The target is an ArsR/SmtB family transcription factor from Nocardiopsis.

Target sequence: MSENDFFAALSHPHRRLIIRTLGISRGMPASRLADAVGVSRPGLSSHLKVLKSSRIVHGERRGKSIVYRLDSDTLHTHIADMLEFLNIGAIDHLFAGSSAKRAS

Starting minibinder sequence: SKEELQELARETMREVAREVREEYPGVKVTDEEGPNGRLDVRFDPNSDPEESPKAEEKTIDAIFDLFDKVGKLLQ

Backbone model:
Amino acid sequence: MSENDFFAALSHPHRRLIIRTLGISRGMPASRLADAVGVSRPGLSSHLKVLKSSRIVHGERRGKSIVYRLDSDTLHTHIADMLEFLNIGAIDHLFAGSSAKRAS
Amino acid sequence: SKEELQELARETMREVAREVREEYPGVKVTDEEGPNGRLDVRFDPNSDPEESPKAEEKTIDAIFDLFDKVGKLLQ
Repeated sequence: MSENDFFAALSHPHRRLIIRTLGISRGMPASRLADAVGVSRPGLSSHLKVLKSSRIVHGERRGKSIVYRLDSDTLHTHIADMLEFLNIGAIDHLFAGSSAKRAS
Repeated sequence: SKEELQELARETMREVAREVREEYPGVKVTDEEGPNGRLDVRFDPNSDPEESPKAEEKTIDAIFDLFDKVGKLLQ
């Protein structure tokens, strides 16, 4: 994934709000997510396509619905890579729900 | 230039760390300068469990605002 792809994924206010909304929940179906973010269902679908291609978000089938979730590890990796490009390090607790990055 | 973007990032992160310390005094945050102007910013989420999520949210918002500014300047 290139830096330009990640910047593009995060350069839209609605996509950032989707990320925040999913970050405080354990997943959300598309209808609730569209309402929470304040976008139309086609608009949400477009944003989710971008976020899925960047692997920031993924969908899981739950019965008749698809529940969307944030991939916190992937998001943190992308944020860390961008901060490294900007010469900023050490934002460990931004992904408090993941301990997989602990160095030995 | 890349150096200007890095300076913008450094100043932004120092400012959010200052604001977190002022607004959430129980939350521990450090900003340590390393070689070549590198800035390491660390938050201790266990220092104030009630306020740490708010401080984290503020910091993430500042990071996203920084990324938006950088993205516009890089286009």

All structures and binding outcomes here are computed predictions, not measurements.

The first variant carries the replacement I63E and is predicted to underperform the baseline, the best design so far, which here is the starting one. Ile63, in the binder's second helix, rests against target Leu83. Glu63 gives that up to hydrogen-bond with target His93, and neighbouring Phe64 loses target Ile79. A charge probably fits poorly beside these nonpolar residues.

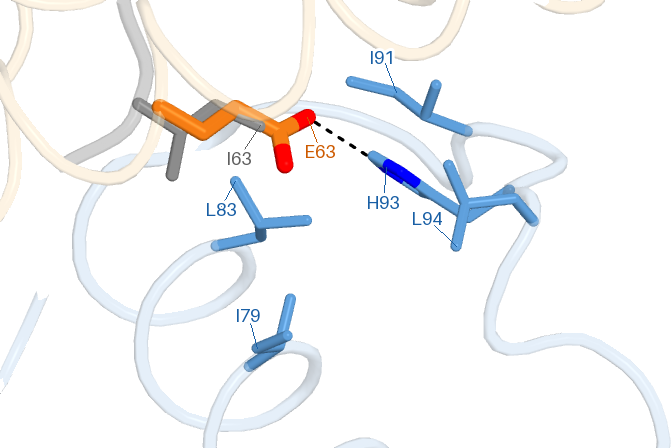
I63E near target Leu83 and His93, with the old side chain gray, the new one orange and target residues blue. Each close-up shows one of several predicted models, with close polar atoms joined by dashes; the description keeps to bonds found in a majority of the models.

Predicted affinity after E56K is about unchanged, so the baseline stays. Binder Glu56, early in the second helix, lies against target Leu94. Lys56 does too, and adds a hydrogen bond to the backbone of target His93. The sign of the charge seems to matter little here.

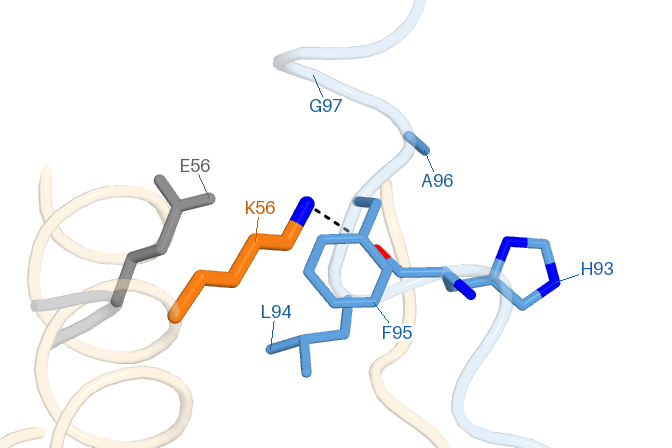
E56K with target His93, Leu94 and Phe95.

Between the baseline and the variant with G37Q, F43Q and F67D, the better predicted binder is the baseline. Binder Phe67 sits among target Phe6, Phe7, Leu10, Ile79, Met82, Leu83 and Leu86, of which Asp67 keeps only Phe7. The pose shifts, and the binder's first helix loses some contacts. Both strand positions make little contact before or after, so a charge in this hydrophobic pocket is the likeliest cause, though it is not tested alone.

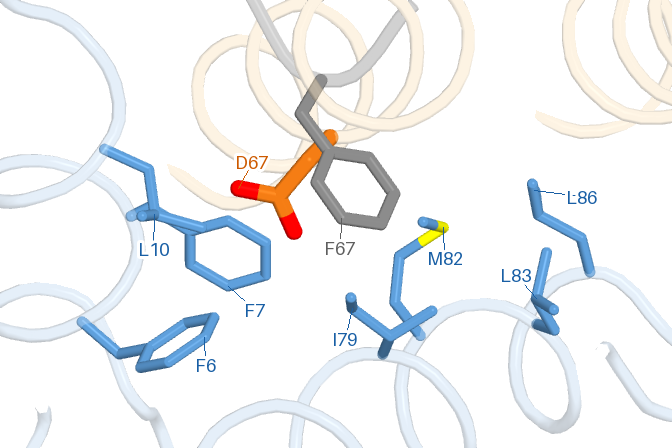
F67D amid target Phe7, Leu10, Met82 and Leu86.

The modelled interface for R10A is about as good as that of the baseline, which is kept. Position 10, in the binder's first helix, only grazes target Ile88 as either arginine or alanine, so the long side chain appears dispensable.

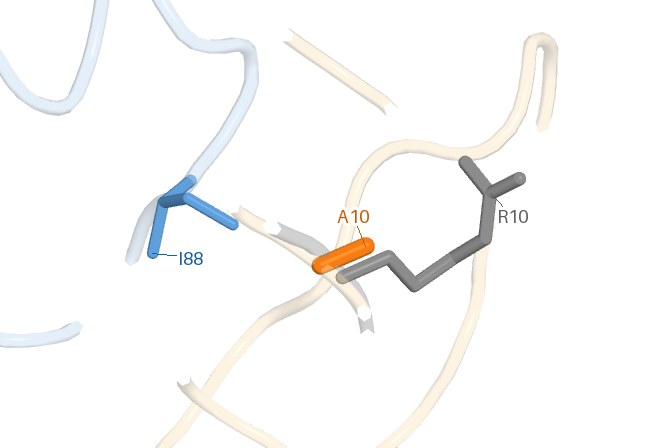
R10A beside target Ile88.

The binder is changed by N36K, R38E and L66F. What follows for predicted binding is severe impairment, and the variant is dropped. In the baseline, binder Asn36 makes a backbone hydrogen bond to target Asn87, Arg38 forms a salt bridge with target Glu84, and Leu66 touches target Leu86. The variant cannot be placed reliably. Glu38 might repel Glu84, or Phe66 might crowd the helix face, but their effects cannot be separated.

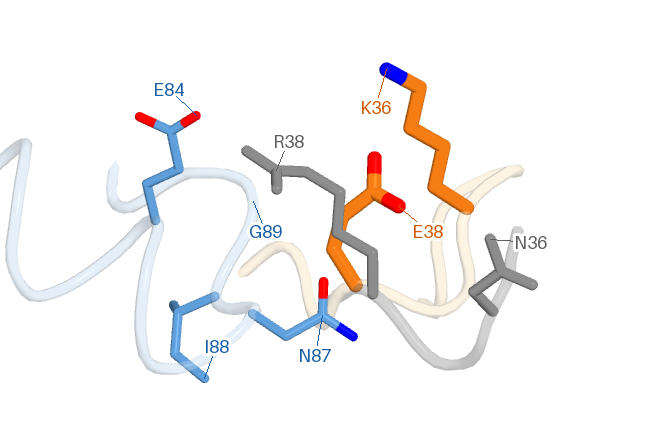
R38E and N36K with target Glu84 and Asn87.

With D40E, the binder likely ranks alongside the baseline, which stays. Asp40, on the binder strand that pairs with the target's backbone, brushes target Gly89 and Ala90. The longer Glu40 keeps the charge and leans on Gly89, to no evident benefit.

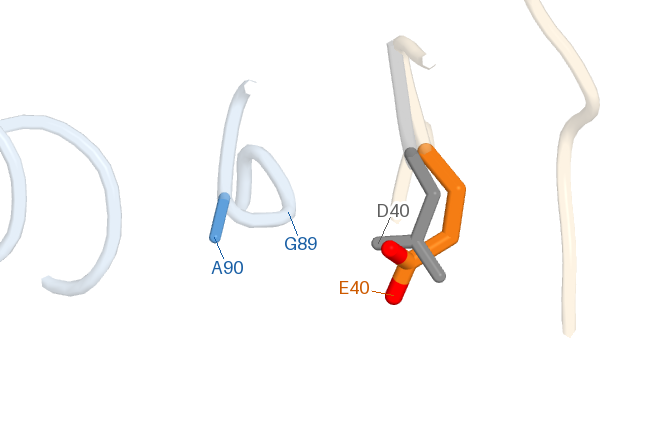
D40E next to target Gly89 and Ala90.

The set K2F, F43T and F67V is predicted to roughly match the baseline and is not adopted. Binder Phe2 meets target Phe85 as Lys2 did, and Thr43 reaches target Leu94. Val67 fills less of the pocket than phenylalanine but retains target Phe7, Leu10 and Met82. A smaller nonpolar residue therefore seems tolerable at 67, although the other replacements may be compensating.

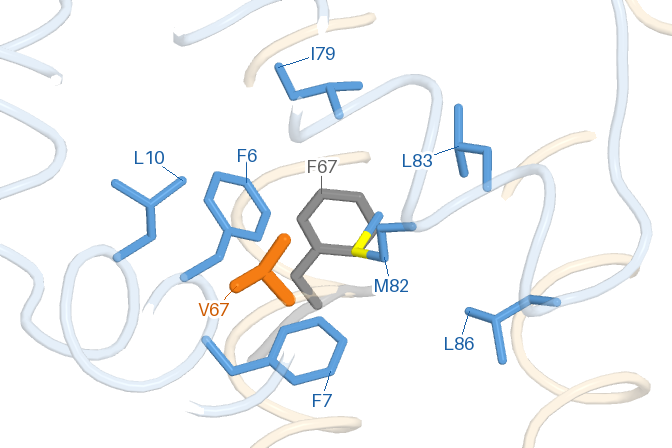
F67V amid target Phe7, Leu10 and Met82.

Predicted affinity after T59L is improved, and this variant becomes the baseline. Thr59, in the binder's second helix, scarcely reaches target Leu94, whereas Leu59 settles against it. Nearby, binder Ile63 moves from target Leu83 to Ile91, and Phe64 gains target Phe95. Exchanging a small polar side chain for a larger nonpolar one probably covers this hydrophobic stretch of the target better.

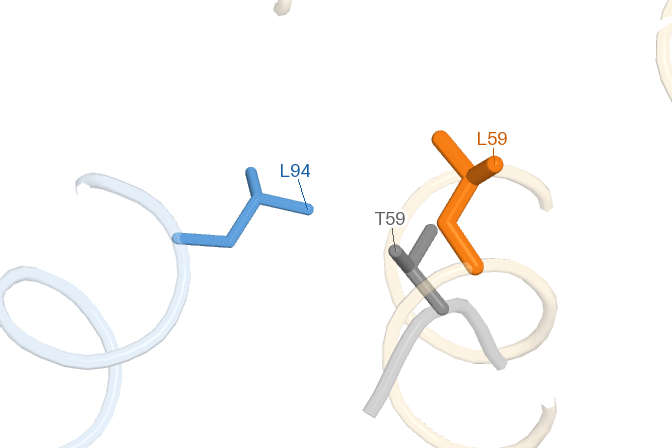
T59L beside target Leu94.

Of the baseline and the F64L variant, the baseline is expected to bind better. Binder Phe64 spans target Leu10, Arg16, Ile79 and Phe95. Leu64 keeps Leu10 and Arg16 and picks up Ile19, but loses Ile79 and Phe95, while binder Val41 loses its backbone bond to target Gly89. Leucine may be too small to bridge the site as the ring does.

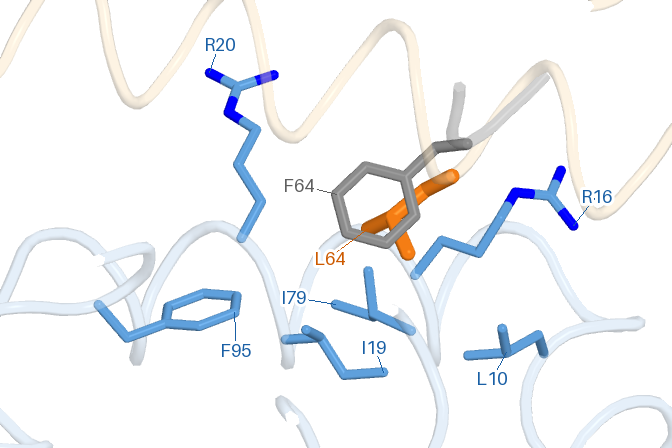
F64L among target Leu10, Arg16, Ile79 and Phe95.

The modelled interface for I60P is worse than that of the baseline, which stands. Binder Ile60 lies against target Leu94 and Phe95, while Pro60 has no lasting contact, and binder Phe43 and Glu56 also leave Leu94. Proline lacks the amide hydrogen a helix needs, so it may distort the second helix as well as remove nonpolar surface.

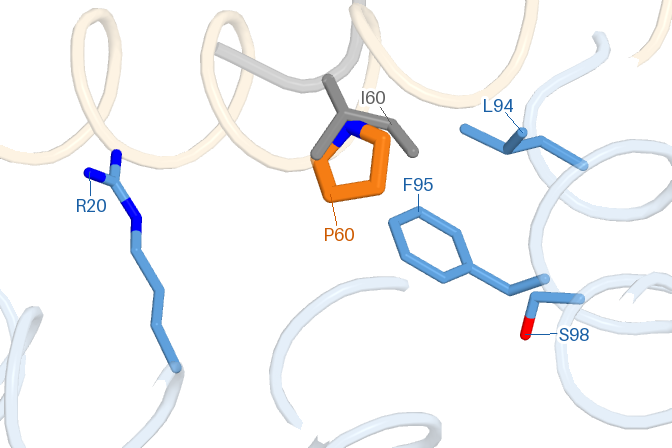
I60P near target Leu94 and Phe95.

The binder takes R10I, F43Y and L74F. Predicted binding is impaired, and none is carried forward. Binder Ile10 gains contact with target Ile88, but Tyr43 gives up target Leu94 and only skims Asp92 and His93. At the end of the second helix, position 74 switches from target Phe7 to Phe85, and binder Leu5 loses Phe85. The lost nonpolar contacts may outweigh the new ones, with no single replacement clearly responsible.

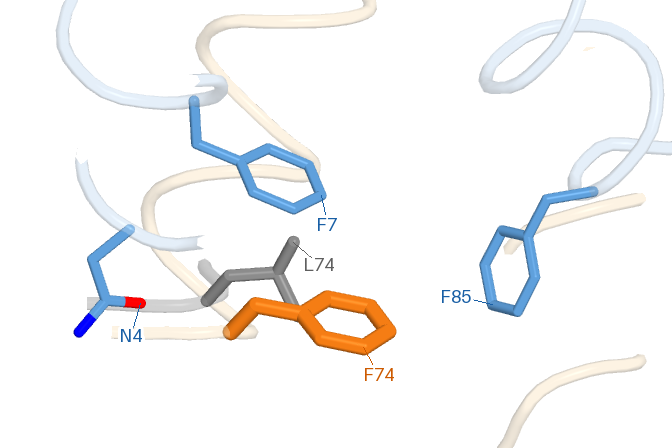
L74F with target Phe7 and Phe85.

With R38K, V41S and D68E, the binder likely ranks below the baseline, which is retained. Binder Lys38 keeps target Asn87 and forms a salt bridge with Glu84, Ser41 keeps valine's backbone bond to target Gly89 and its contact with Ile91, and Glu68 preserves the salt bridge to target Arg16. These contacts do not explain the decline, though serine is a poorer strand former and less hydrophobic than valine.

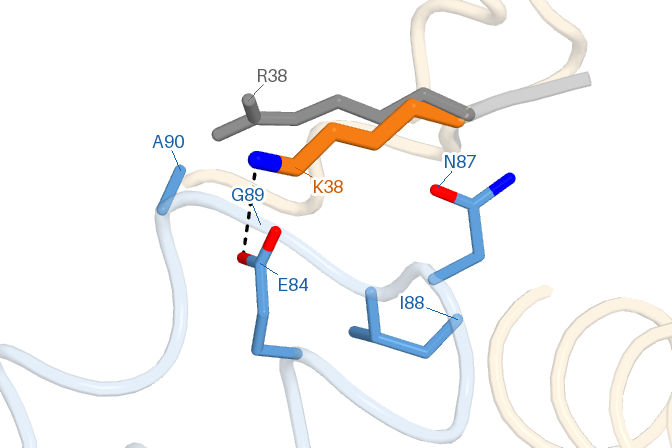
R38K with target Glu84 and Asn87.

The replacement E56D is predicted to underperform the baseline and is set aside. The shorter binder Asp56 hydrogen-bonds to target His93 but no longer touches Leu94, and the binder strand loses contacts with target Ile88, Ala90 and Ile91. Since lysine kept Leu94 and was tolerated earlier, side-chain length may matter more than charge at this position.

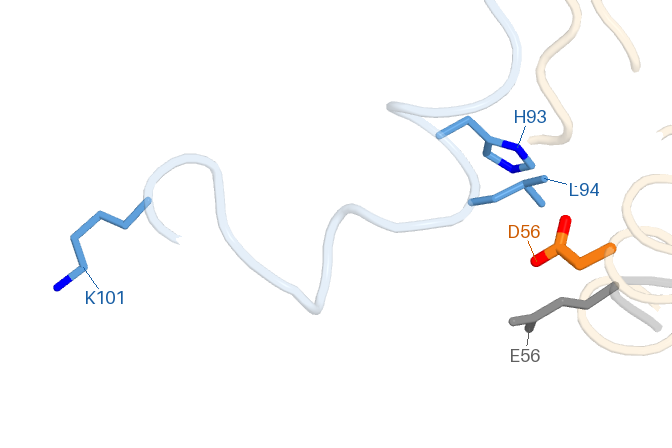
E56D near target His93 and Leu94.

Predicted affinity after E56D, F64N and V70I is sharply reduced, leaving the baseline in place. No dependable complex emerges, so the new contacts are unknown. Asp56 is already unfavourable alone, and Asn64 puts a small polar group where the binder's ring met target Leu10, Ile79 and Phe95, which plausibly adds to the loss. The effect of enlarging binder Val70, beside target Phe7 and Leu86, is unresolved.

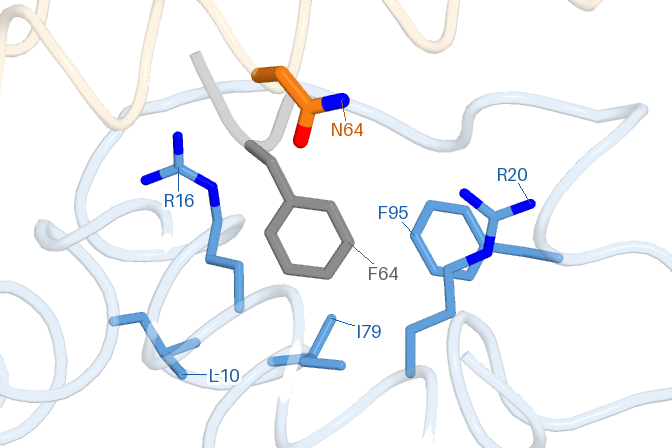
F64N with target Leu10, Arg16, Ile79 and Phe95.

Between the baseline and the variant with A9K, V41E and L74Y, the better predicted binder is the baseline, by a wide margin. Again the model finds no convincing placement. In the baseline, binder Ala9 fits against target Leu86 and Ile88, Val41 against Ile91, and Leu74 against Phe7. Bringing charges to the first two nonpolar sites is a plausible cause, but Tyr74 could also contribute.

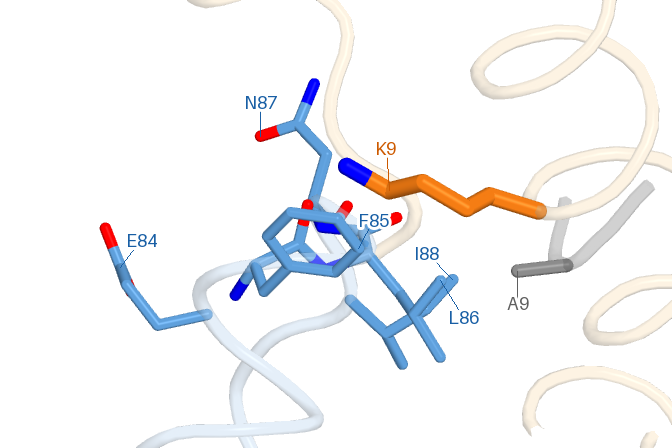
A9K near target Leu86 and Ile88, with the variant laid onto the earlier design's pose.

The modelled interface for K2L, D61E and F64L is about equal to that of the baseline, which stays. Binder Leu2 still meets target Phe85, and Glu61 keeps the salt bridge to target Arg20 while also lying against it. Leu64 again lacks target Ile79 and Phe95. Because F64L alone is unfavourable, the other replacements apparently offset it, perhaps helped by a new salt bridge from binder Arg42 to target Asp92.

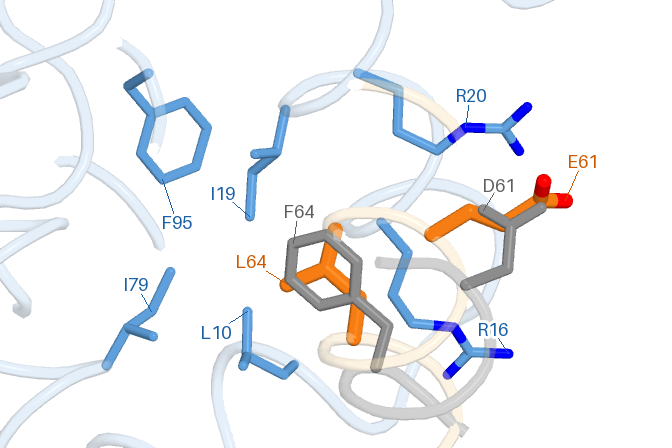
F64L and D61E with target Leu10, Ile19 and Arg20.

The binder is changed by L5F, D40Q and V41A. The predicted result is weaker binding, so the baseline holds. Binder Phe5 keeps target Phe85, and Gln40 keeps Gly89 but loses Ala90. Ala41 adds a backbone bond to target Ile91 yet loses valine's packing against it, and binder Leu59 leaves target Leu94. Extra backbone pairing may not make up for lost nonpolar contact, though the replacements are not separated.

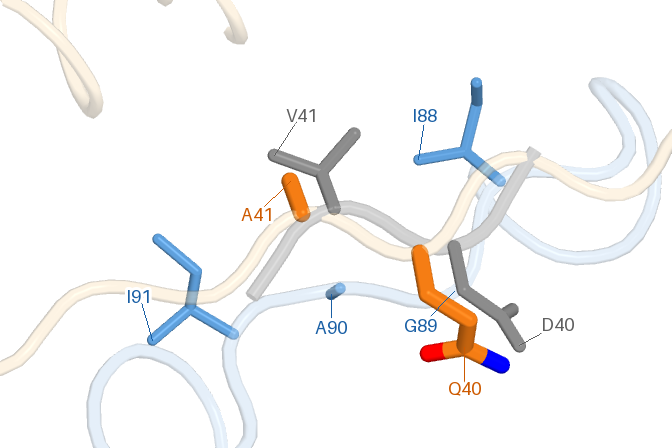
V41A and D40Q along target Gly89, Ala90 and Ile91.

With K2E, L59F and F64A, the binder likely ranks below the baseline, which is kept. Binder Glu2 still touches target Phe85. Phe59 meets target Ile91 instead of Leu94, which binder Ile60 also loses, and Ala64 only grazes target Arg16 and Arg20. Emptying the site at 64 is a likely contributor, consistent with F64L alone.

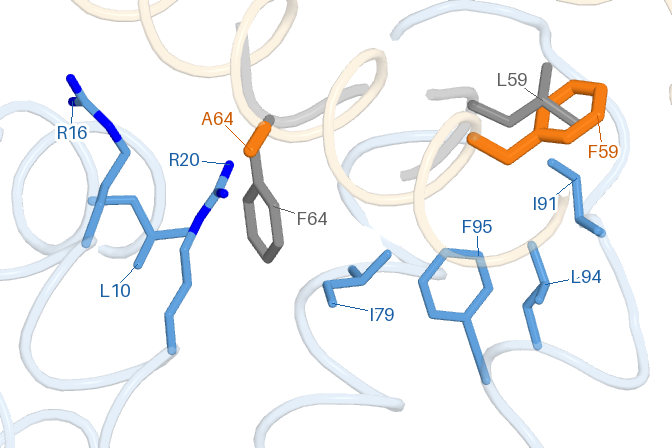
F64A and L59F with target Arg16, Arg20, Ile91 and Leu94.

The set R10M, E57D and D68N is predicted to outperform the baseline and is carried forward. Binder Met10 makes no stable target contact, and Asp57, like Glu57, hardly reaches target Arg20. Asn68 trades the salt bridge with target Arg16 for a hydrogen bond to the backbone of target Phe7, while binder Asp61 takes up Arg16. This rearrangement may explain the gain, but no variant isolates it.

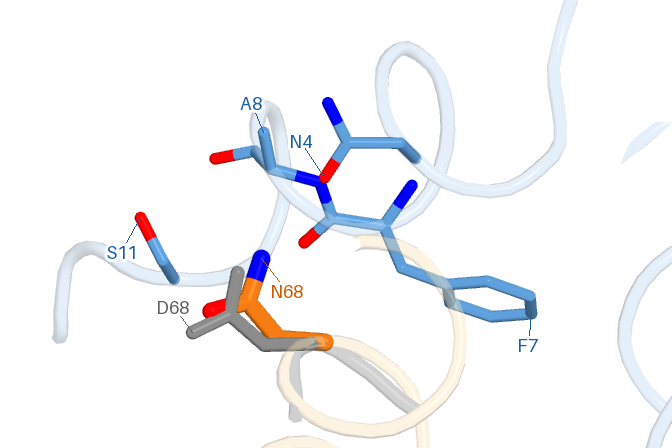
D68N near target Phe7 and Ser11, with the old binder laid onto the new pose.

This last variant is the best overall. It differs from the start by R10M, E57D, T59L and D68N, is predicted to bind far better, and has a confidently modelled interface.

Final sequence: SKEELQELAMETMREVAREVREEYPGVKVTDEEGPNGRLDVRFDPNSDPEESPKAEDKLIDAIFDLFNKVGKLLQ

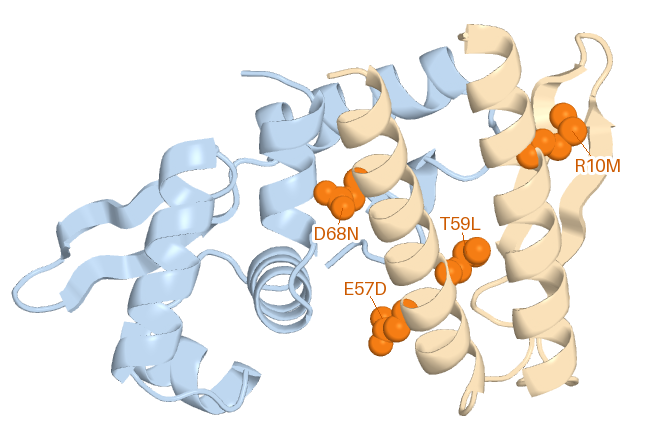
The whole final complex, with the target pale blue, the binder pale orange and side chains that differ from the start as orange spheres.

The predictions favour a binder whose second helix presents a broad nonpolar face. Phenylalanine at 64 spans target Leu10, Ile19, Ile79 and Phe95. Position 67 suits a hydrophobic residue facing target Phe7, Met82 and Leu86, with Leu66 and Val70 alongside. Binder Leu59, Ile60 and Ile63 cover target Ile91, Leu94 and Phe95, and leucine at 59 is the only gain traced to a single replacement. Position 56 does best with a side chain long enough to reach target Leu94.

Beside that helix, the favoured design pairs the backbone of binder residues 37 to 41 with target Asn87 and Gly89, keeps valine at 41, and fits a small Ala9 against target Leu86 and Ile88. Its polar contacts lie at the rim, where binder Asp61 and Asp65 meet target Arg16, Asp61 also meets Arg20, and Asn68 bonds to the backbone of target Phe7. Binder positions 2 and 10 appear permissive.

The predictions disfavour a charge at binder position 63, proline at 60, aspartate at 56 and, in general, a smaller residue at 64. Charges at 9, 41 and 67 and an acid at 38 also look risky, although that evidence comes only from combined replacements.